Biochemist: The target is a DUF2197 domain-containing protein from Chloroflexota: MHVRCTYCRQSNNLSRDFMVQAVAEAQEQKLKYFKVECINCRKLIKVPVSQMKRYVPDLPAQAEEDTA

The starting binder is an antibody Fv: VH: QVQLVESGGGVVRPGRSLRLSCAASGFTFRFYAMNWVRQAPGKGLEWVAYISYDGYNKYYRDSVKGRFTISRDDSKNTLYLQMNSLRTEDTAVYYCARNLLDQEDDGDYMTGLDVWGLGTTVTVSS VL: DIVMTQSPLSLSVTPGEPASISCRSSQSVVDISGDNRLDWYLQKPGHSPQLLIYLASNRASGVPDRFSGSGSGTEYTLKISRVEAEDVGVYYCMQSVTTPDTFGQGTKLEIK

Numbering runs sequentially along each chain, not by an antibody scheme. Where do they meet?

Structural biologist: The structures and binding effects are all predictions, so they may be mistaken. The heavy chain covers target helix residues F18, Q21, A22 and E25, along with strand residues including F34, K35, V36 and L44. The light chain meets target Y7 and C8 and sets acidic side chains against target R42 and K43.

Biochemist: Heavy Q103, in CDR-H3, rests against target F34 and K35 and hydrogen-bonds to the K35 backbone. Does the heavy Q103->L variant enhance binding to the target?

Structural biologist: No, it is predicted to reduce binding relative to the start, which remains the running best. The variant's placement is uncertain, but leucine has no amide, so losing the hydrogen bond is a likely cost.

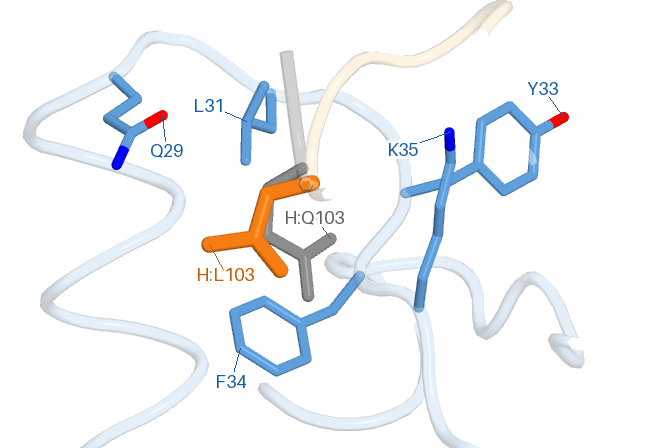
Heavy Q103->L near target L31, F34 and K35, with the old side chain gray, the new one orange and target residues blue. These views use one predicted model apiece and draw its polar contacts as dashes; the text goes by what most predictions agree on, which may be fewer bonds.

Biochemist: Heavy F31, in CDR-H1, nestles among target F18, Q21, A22, E25 and F34. Can heavy F31->M be regarded as beneficial for engaging the target?

Structural biologist: No, it is predicted to be highly detrimental. No reliable pose emerges. Flexible methionine probably cannot replace a flat ring between the target's helix and strand.

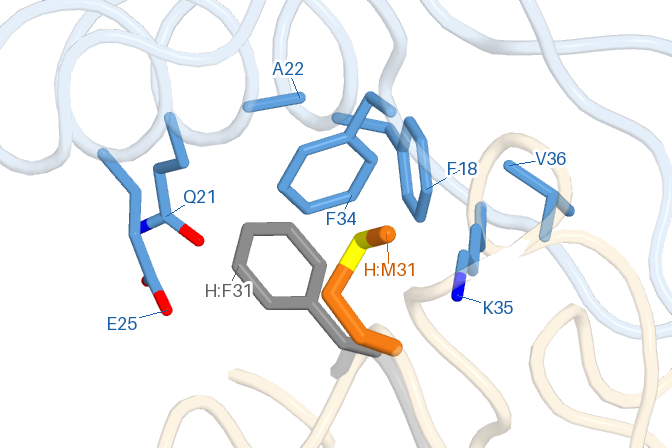
Heavy F31->M, laid onto the earlier design's pose, beside target F18, Q21, A22, E25 and F34.

Biochemist: Heavy Y53, in CDR-H2, lies against target L14, F18, V36 and I39. Explain whether heavy Y53->P gains or loses affinity compared with the running best.

Structural biologist: It loses predicted affinity. Its contacts are unresolved, but proline would cover less of that hydrophobic patch and may distort the binder's loop.

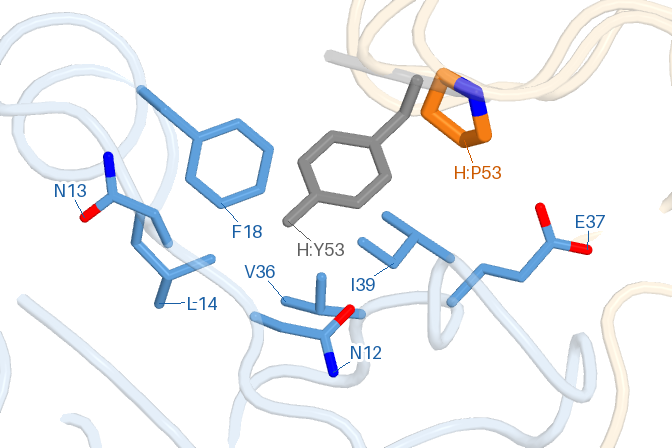
Heavy Y53->P with target L14, F18, V36 and I39.

Biochemist: Heavy T28, in CDR-H1, hydrogen-bonds to target E25. What's the verdict on heavy T28->H?

Structural biologist: Unfavourable, with weaker binding expected. The variant cannot be placed with confidence. Histidine can donate a hydrogen bond, but perhaps not from where threonine holds its hydroxyl.

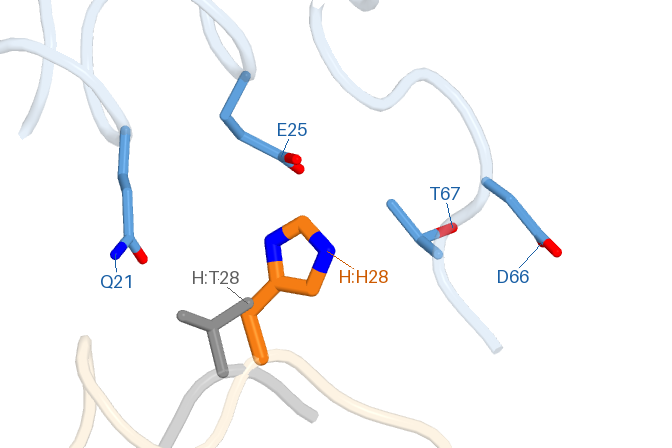
Heavy T28->H near target Q21 and E25.

Biochemist: Light S33, in CDR-L1, touches target Y7 and hydrogen-bonds to target K43. Does the light S33->T variant hold on more tightly?

Structural biologist: Seemingly not; its modelled grip stays similar, so serine stays. Threonine keeps both interactions and also leans on target K43. Elsewhere, heavy D108 gains packing against target K46, while light I32 loses target C8. The shared hydroxyl probably explains why little changes.

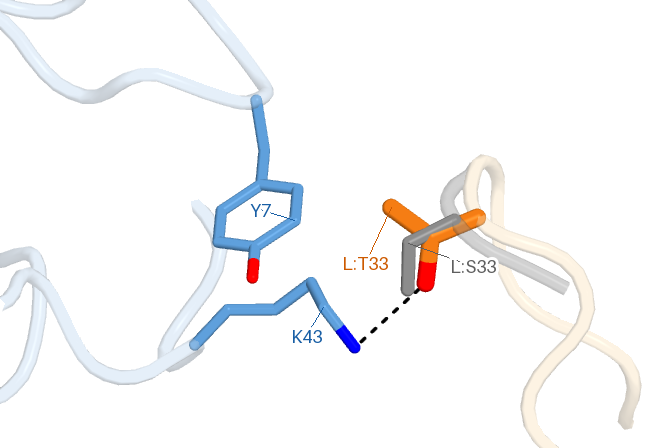
Light S33->T beside target Y7 and K43.

Biochemist: Back to heavy F31, between the target's helix and its F34. Does heavy F31->W enhance binding?

Structural biologist: No, it reduces computed binding. There is no dependable pose, but tryptophan may be too bulky. Together with methionine, it suggests that shape matters here as well as hydrophobicity.

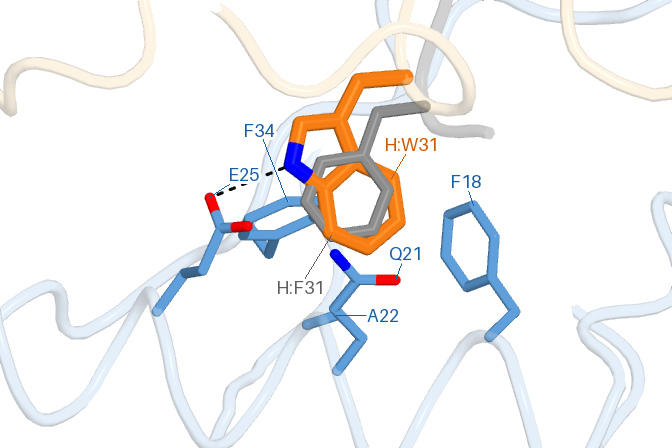
Heavy F31->W among target F18, Q21, A22, E25 and F34.

Biochemist: Heavy L101, in CDR-H3, sits against target K35 and L44. Can heavy L101->D be regarded as beneficial?

Structural biologist: No, the prediction is strongly detrimental. The new contacts are uncertain. Despite the target's nearby lysine, aspartate probably sacrifices nonpolar packing and puts a charge where water has poor access.

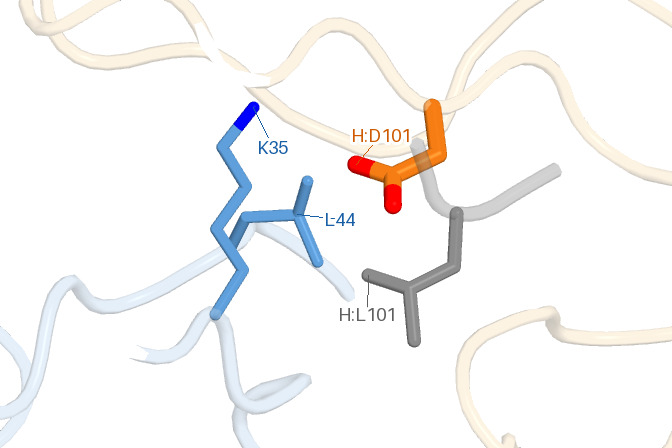
Heavy L101->D with target K35 and L44.

Biochemist: Light S33 still has its contacts with target Y7 and K43. Does light S33->M gain or lose affinity against the running best?

Structural biologist: It is expected to lose affinity. Its position is unclear, but methionine is longer and lacks the hydroxyl that serine and threonine offer target K43. Either difference could matter.

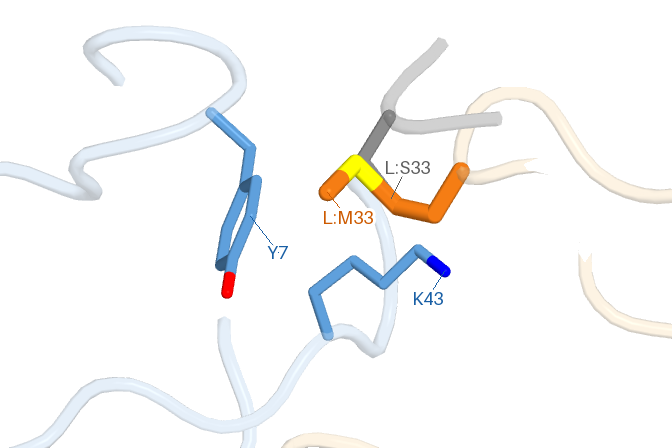
Light S33->M beside target Y7 and K43.

Biochemist: Light T99, in CDR-L3, makes no consistent contact with the target. What's the verdict on light T99->R?

Structural biologist: Favourable: predicted binding improves greatly, and this becomes the running best. The arginine lies against target R42, bringing like charges close. Meanwhile, heavy Y50 loses its packing with target R42, and heavy S52 and Y53 lose theirs with target I39. Arginines can stack, and nearby light D101 might offset the repulsion, but the contacts alone don't explain so large a gain.

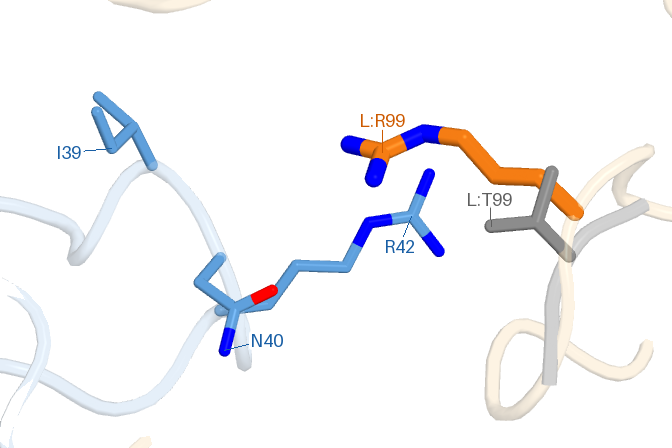
Light T99->R near target I39, N40 and R42.

Biochemist: In that design, heavy Q103 touches target L31, F34 and K35 and still bonds to the K35 backbone. Does the heavy Q103->F variant hold on more tightly?

Structural biologist: Seemingly not; its modelled grip loosens sharply. Phenylalanine keeps only target F34. The heavy D105 backbone gains a hydrogen bond to target K46, but heavy T28 loses its bond to target E25, and heavy D108 its backbone bond to target L44. As with leucine, a nonpolar side chain seems unable to replace the amide.

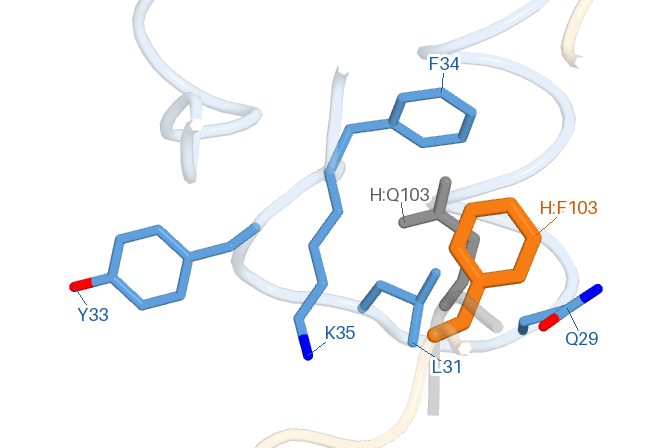
Heavy Q103->F with target L31, F34 and K35.

Biochemist: Light D101, in CDR-L3, forms a salt bridge with target R42. Does light D101->A enhance binding?

Structural biologist: No, it is predicted to reduce binding greatly. The pose is unreliable, but alanine cannot form that bridge, and it may leave the repulsion between light R99 and target R42 uncompensated.

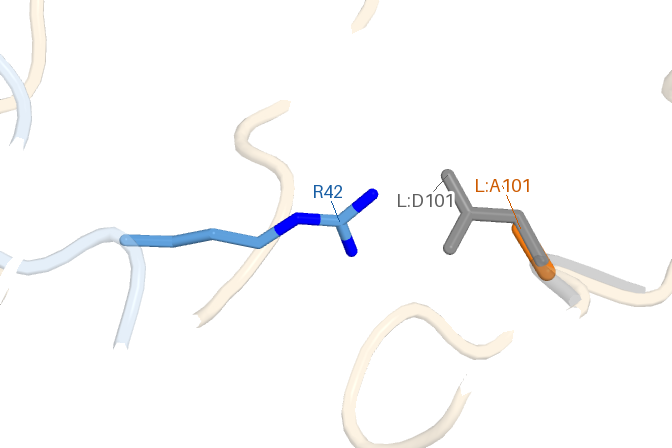
Light D101->A, laid onto the earlier design's pose, beside target R42.

Biochemist: In the running best, heavy L101 touches only target L44. Can heavy L101->E be regarded as beneficial?

Structural biologist: No, it is computed to be very detrimental. Glutamate still reaches target L44, while heavy T28 loses its hydrogen bond to target E25. Both acids fare badly here, which suggests that charge against the target's leucine matters more than side-chain length.

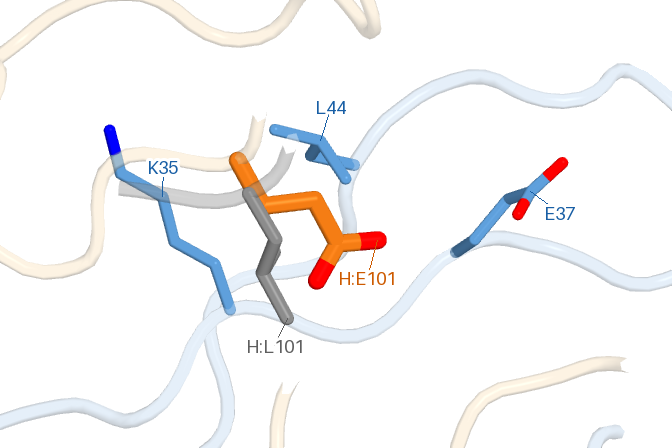
Heavy L101->E near target K35, E37 and L44.

Biochemist: Heavy F31 still contacts target F18, Q21, A22, E25 and F34. Explain whether heavy F31->I gains or loses affinity.

Structural biologist: It loses affinity in the prediction. Isoleucine keeps target F18 and F34 but no longer reaches Q21, A22 or E25. Heavy R30 gains a hydrogen bond to target S15, a salt bridge with D17 and packing against F18, apparently without making up the difference. Phenylalanine seems to fill this space better than any replacement tried.

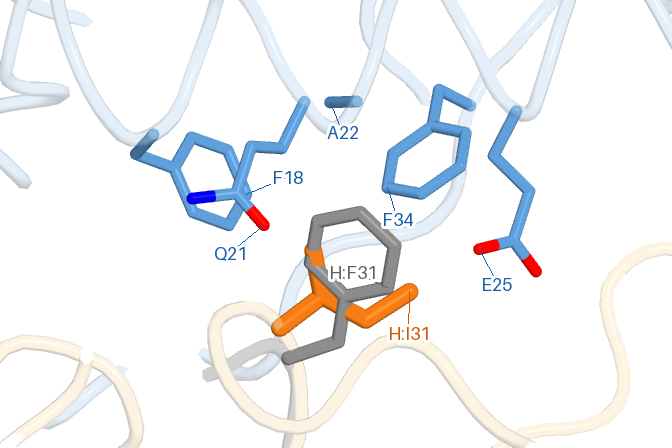
Heavy F31->I among target F18, Q21, A22, E25 and F34.

Biochemist: Heavy D54, in CDR-H2, only grazes target N13 and I39. What's the verdict on heavy D54->R?

Structural biologist: Unfavourable, with much weaker predicted binding. This trial gives no trustworthy pose, and such faint original contacts don't explain the drop. Aspartate might support the loop's shape, or arginine's bulk and opposite charge might fit poorly.

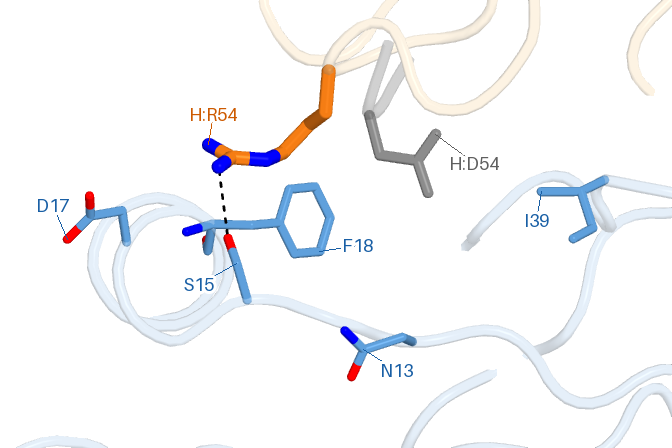
Heavy D54->R near target N13, S15, D17, F18 and I39.

Biochemist: Heavy M110, in CDR-H3, rests on target L44. Does the heavy M110->Q variant hold on more tightly?

Structural biologist: Seemingly yes, by the prediction, and the edit joins light R99 in the running best. Glutamine still touches target L44. Heavy Y50 regains target R42, and heavy S52 and Y53 regain target I39, though heavy D108 loses a hydrogen bond to target Y7. The benefit may come from CDR-H2 settling more closely against the target.

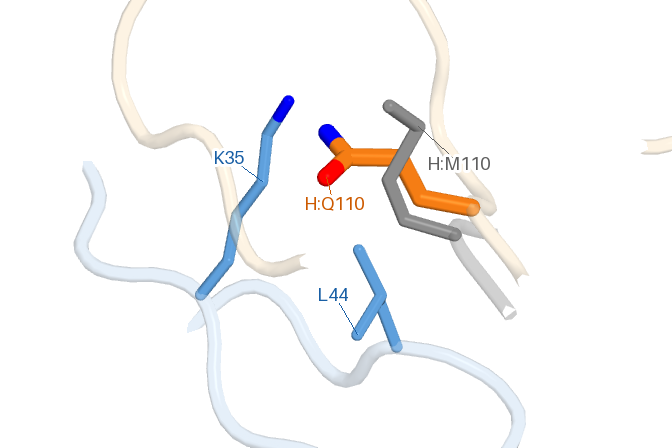
Heavy M110->Q with target K35 and L44.

Biochemist: Heavy S52, in CDR-H2, is now back against target I39. Does heavy S52->T enhance binding?

Structural biologist: Yes, it enhances predicted binding and is carried forward. Threonine keeps the contact with target I39, while heavy N57 stops packing against that residue. The extra methyl group plausibly suits the target's isoleucine, although no new contact appears to confirm this.

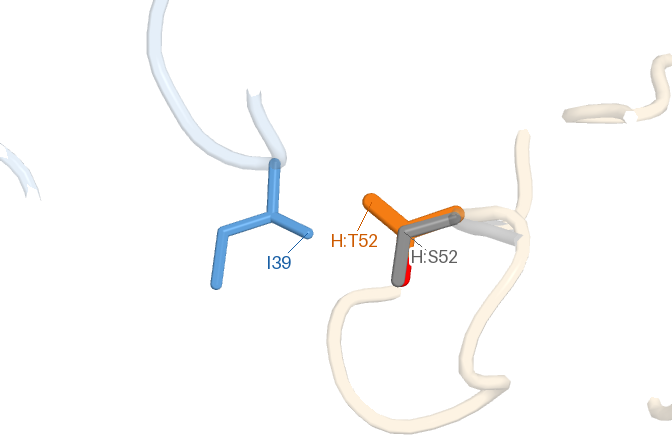
Heavy S52->T beside target I39.

Biochemist: Which design ranks best overall?

Structural biologist: The one combining light T99->R, heavy M110->Q and heavy S52->T. It is predicted to bind far better than the start, and its interface is modelled with confidence.

Its sequence is: VH: QVQLVESGGGVVRPGRSLRLSCAASGFTFRFYAMNWVRQAPGKGLEWVAYITYDGYNKYYRDSVKGRFTISRDDSKNTLYLQMNSLRTEDTAVYYCARNLLDQEDDGDYQTGLDVWGLGTTVTVSS VL: DIVMTQSPLSLSVTPGEPASISCRSSQSVVDISGDNRLDWYLQKPGHSPQLLIYLASNRASGVPDRFSGSGSGTEYTLKISRVEAEDVGVYYCMQSVTRPDTFGQGTKLEIK

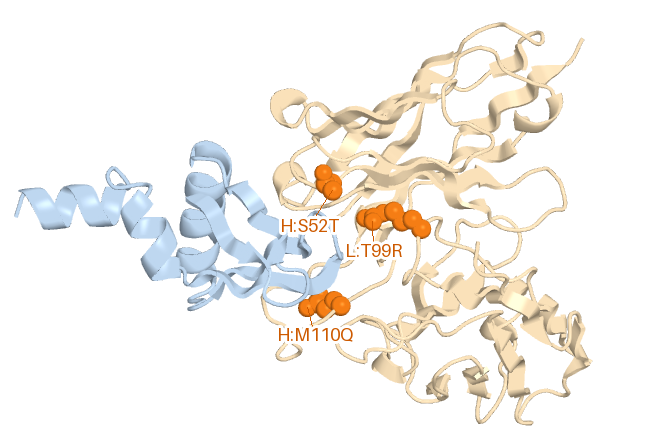
The whole final complex, with the target pale blue, the binder pale orange and the side chains that differ from the start as orange spheres.

Biochemist: So what does this target want from a binder?

Structural biologist: On the heavy chain, the predictions favour phenylalanine at 31, between the target's helix and its F34, and tyrosine at 53, over the target's hydrophobic patch. They favour threonine at heavy 28 to bond with target E25, and glutamine at heavy 103 to bond with the target's K35 backbone. Target L44 suits leucine at heavy 101 and glutamine at heavy 110, while target I39 suits threonine at heavy 52.

On the light chain, they favour serine or threonine at 33, offering a hydroxyl to target K43. Target R42 is best met by aspartate at light 101 together with arginine at light 99, which in the final model also hydrogen-bonds to the target's N40 backbone.

They argue against acids at heavy 101, nonpolar replacements at heavy 103, reshaping heavy F31 and removing the charge of light D101. Proline at heavy 53, histidine at heavy 28 and methionine at light 33 are also disfavoured. So is arginine at heavy 54, a reminder that a position with little contact is not necessarily free to change.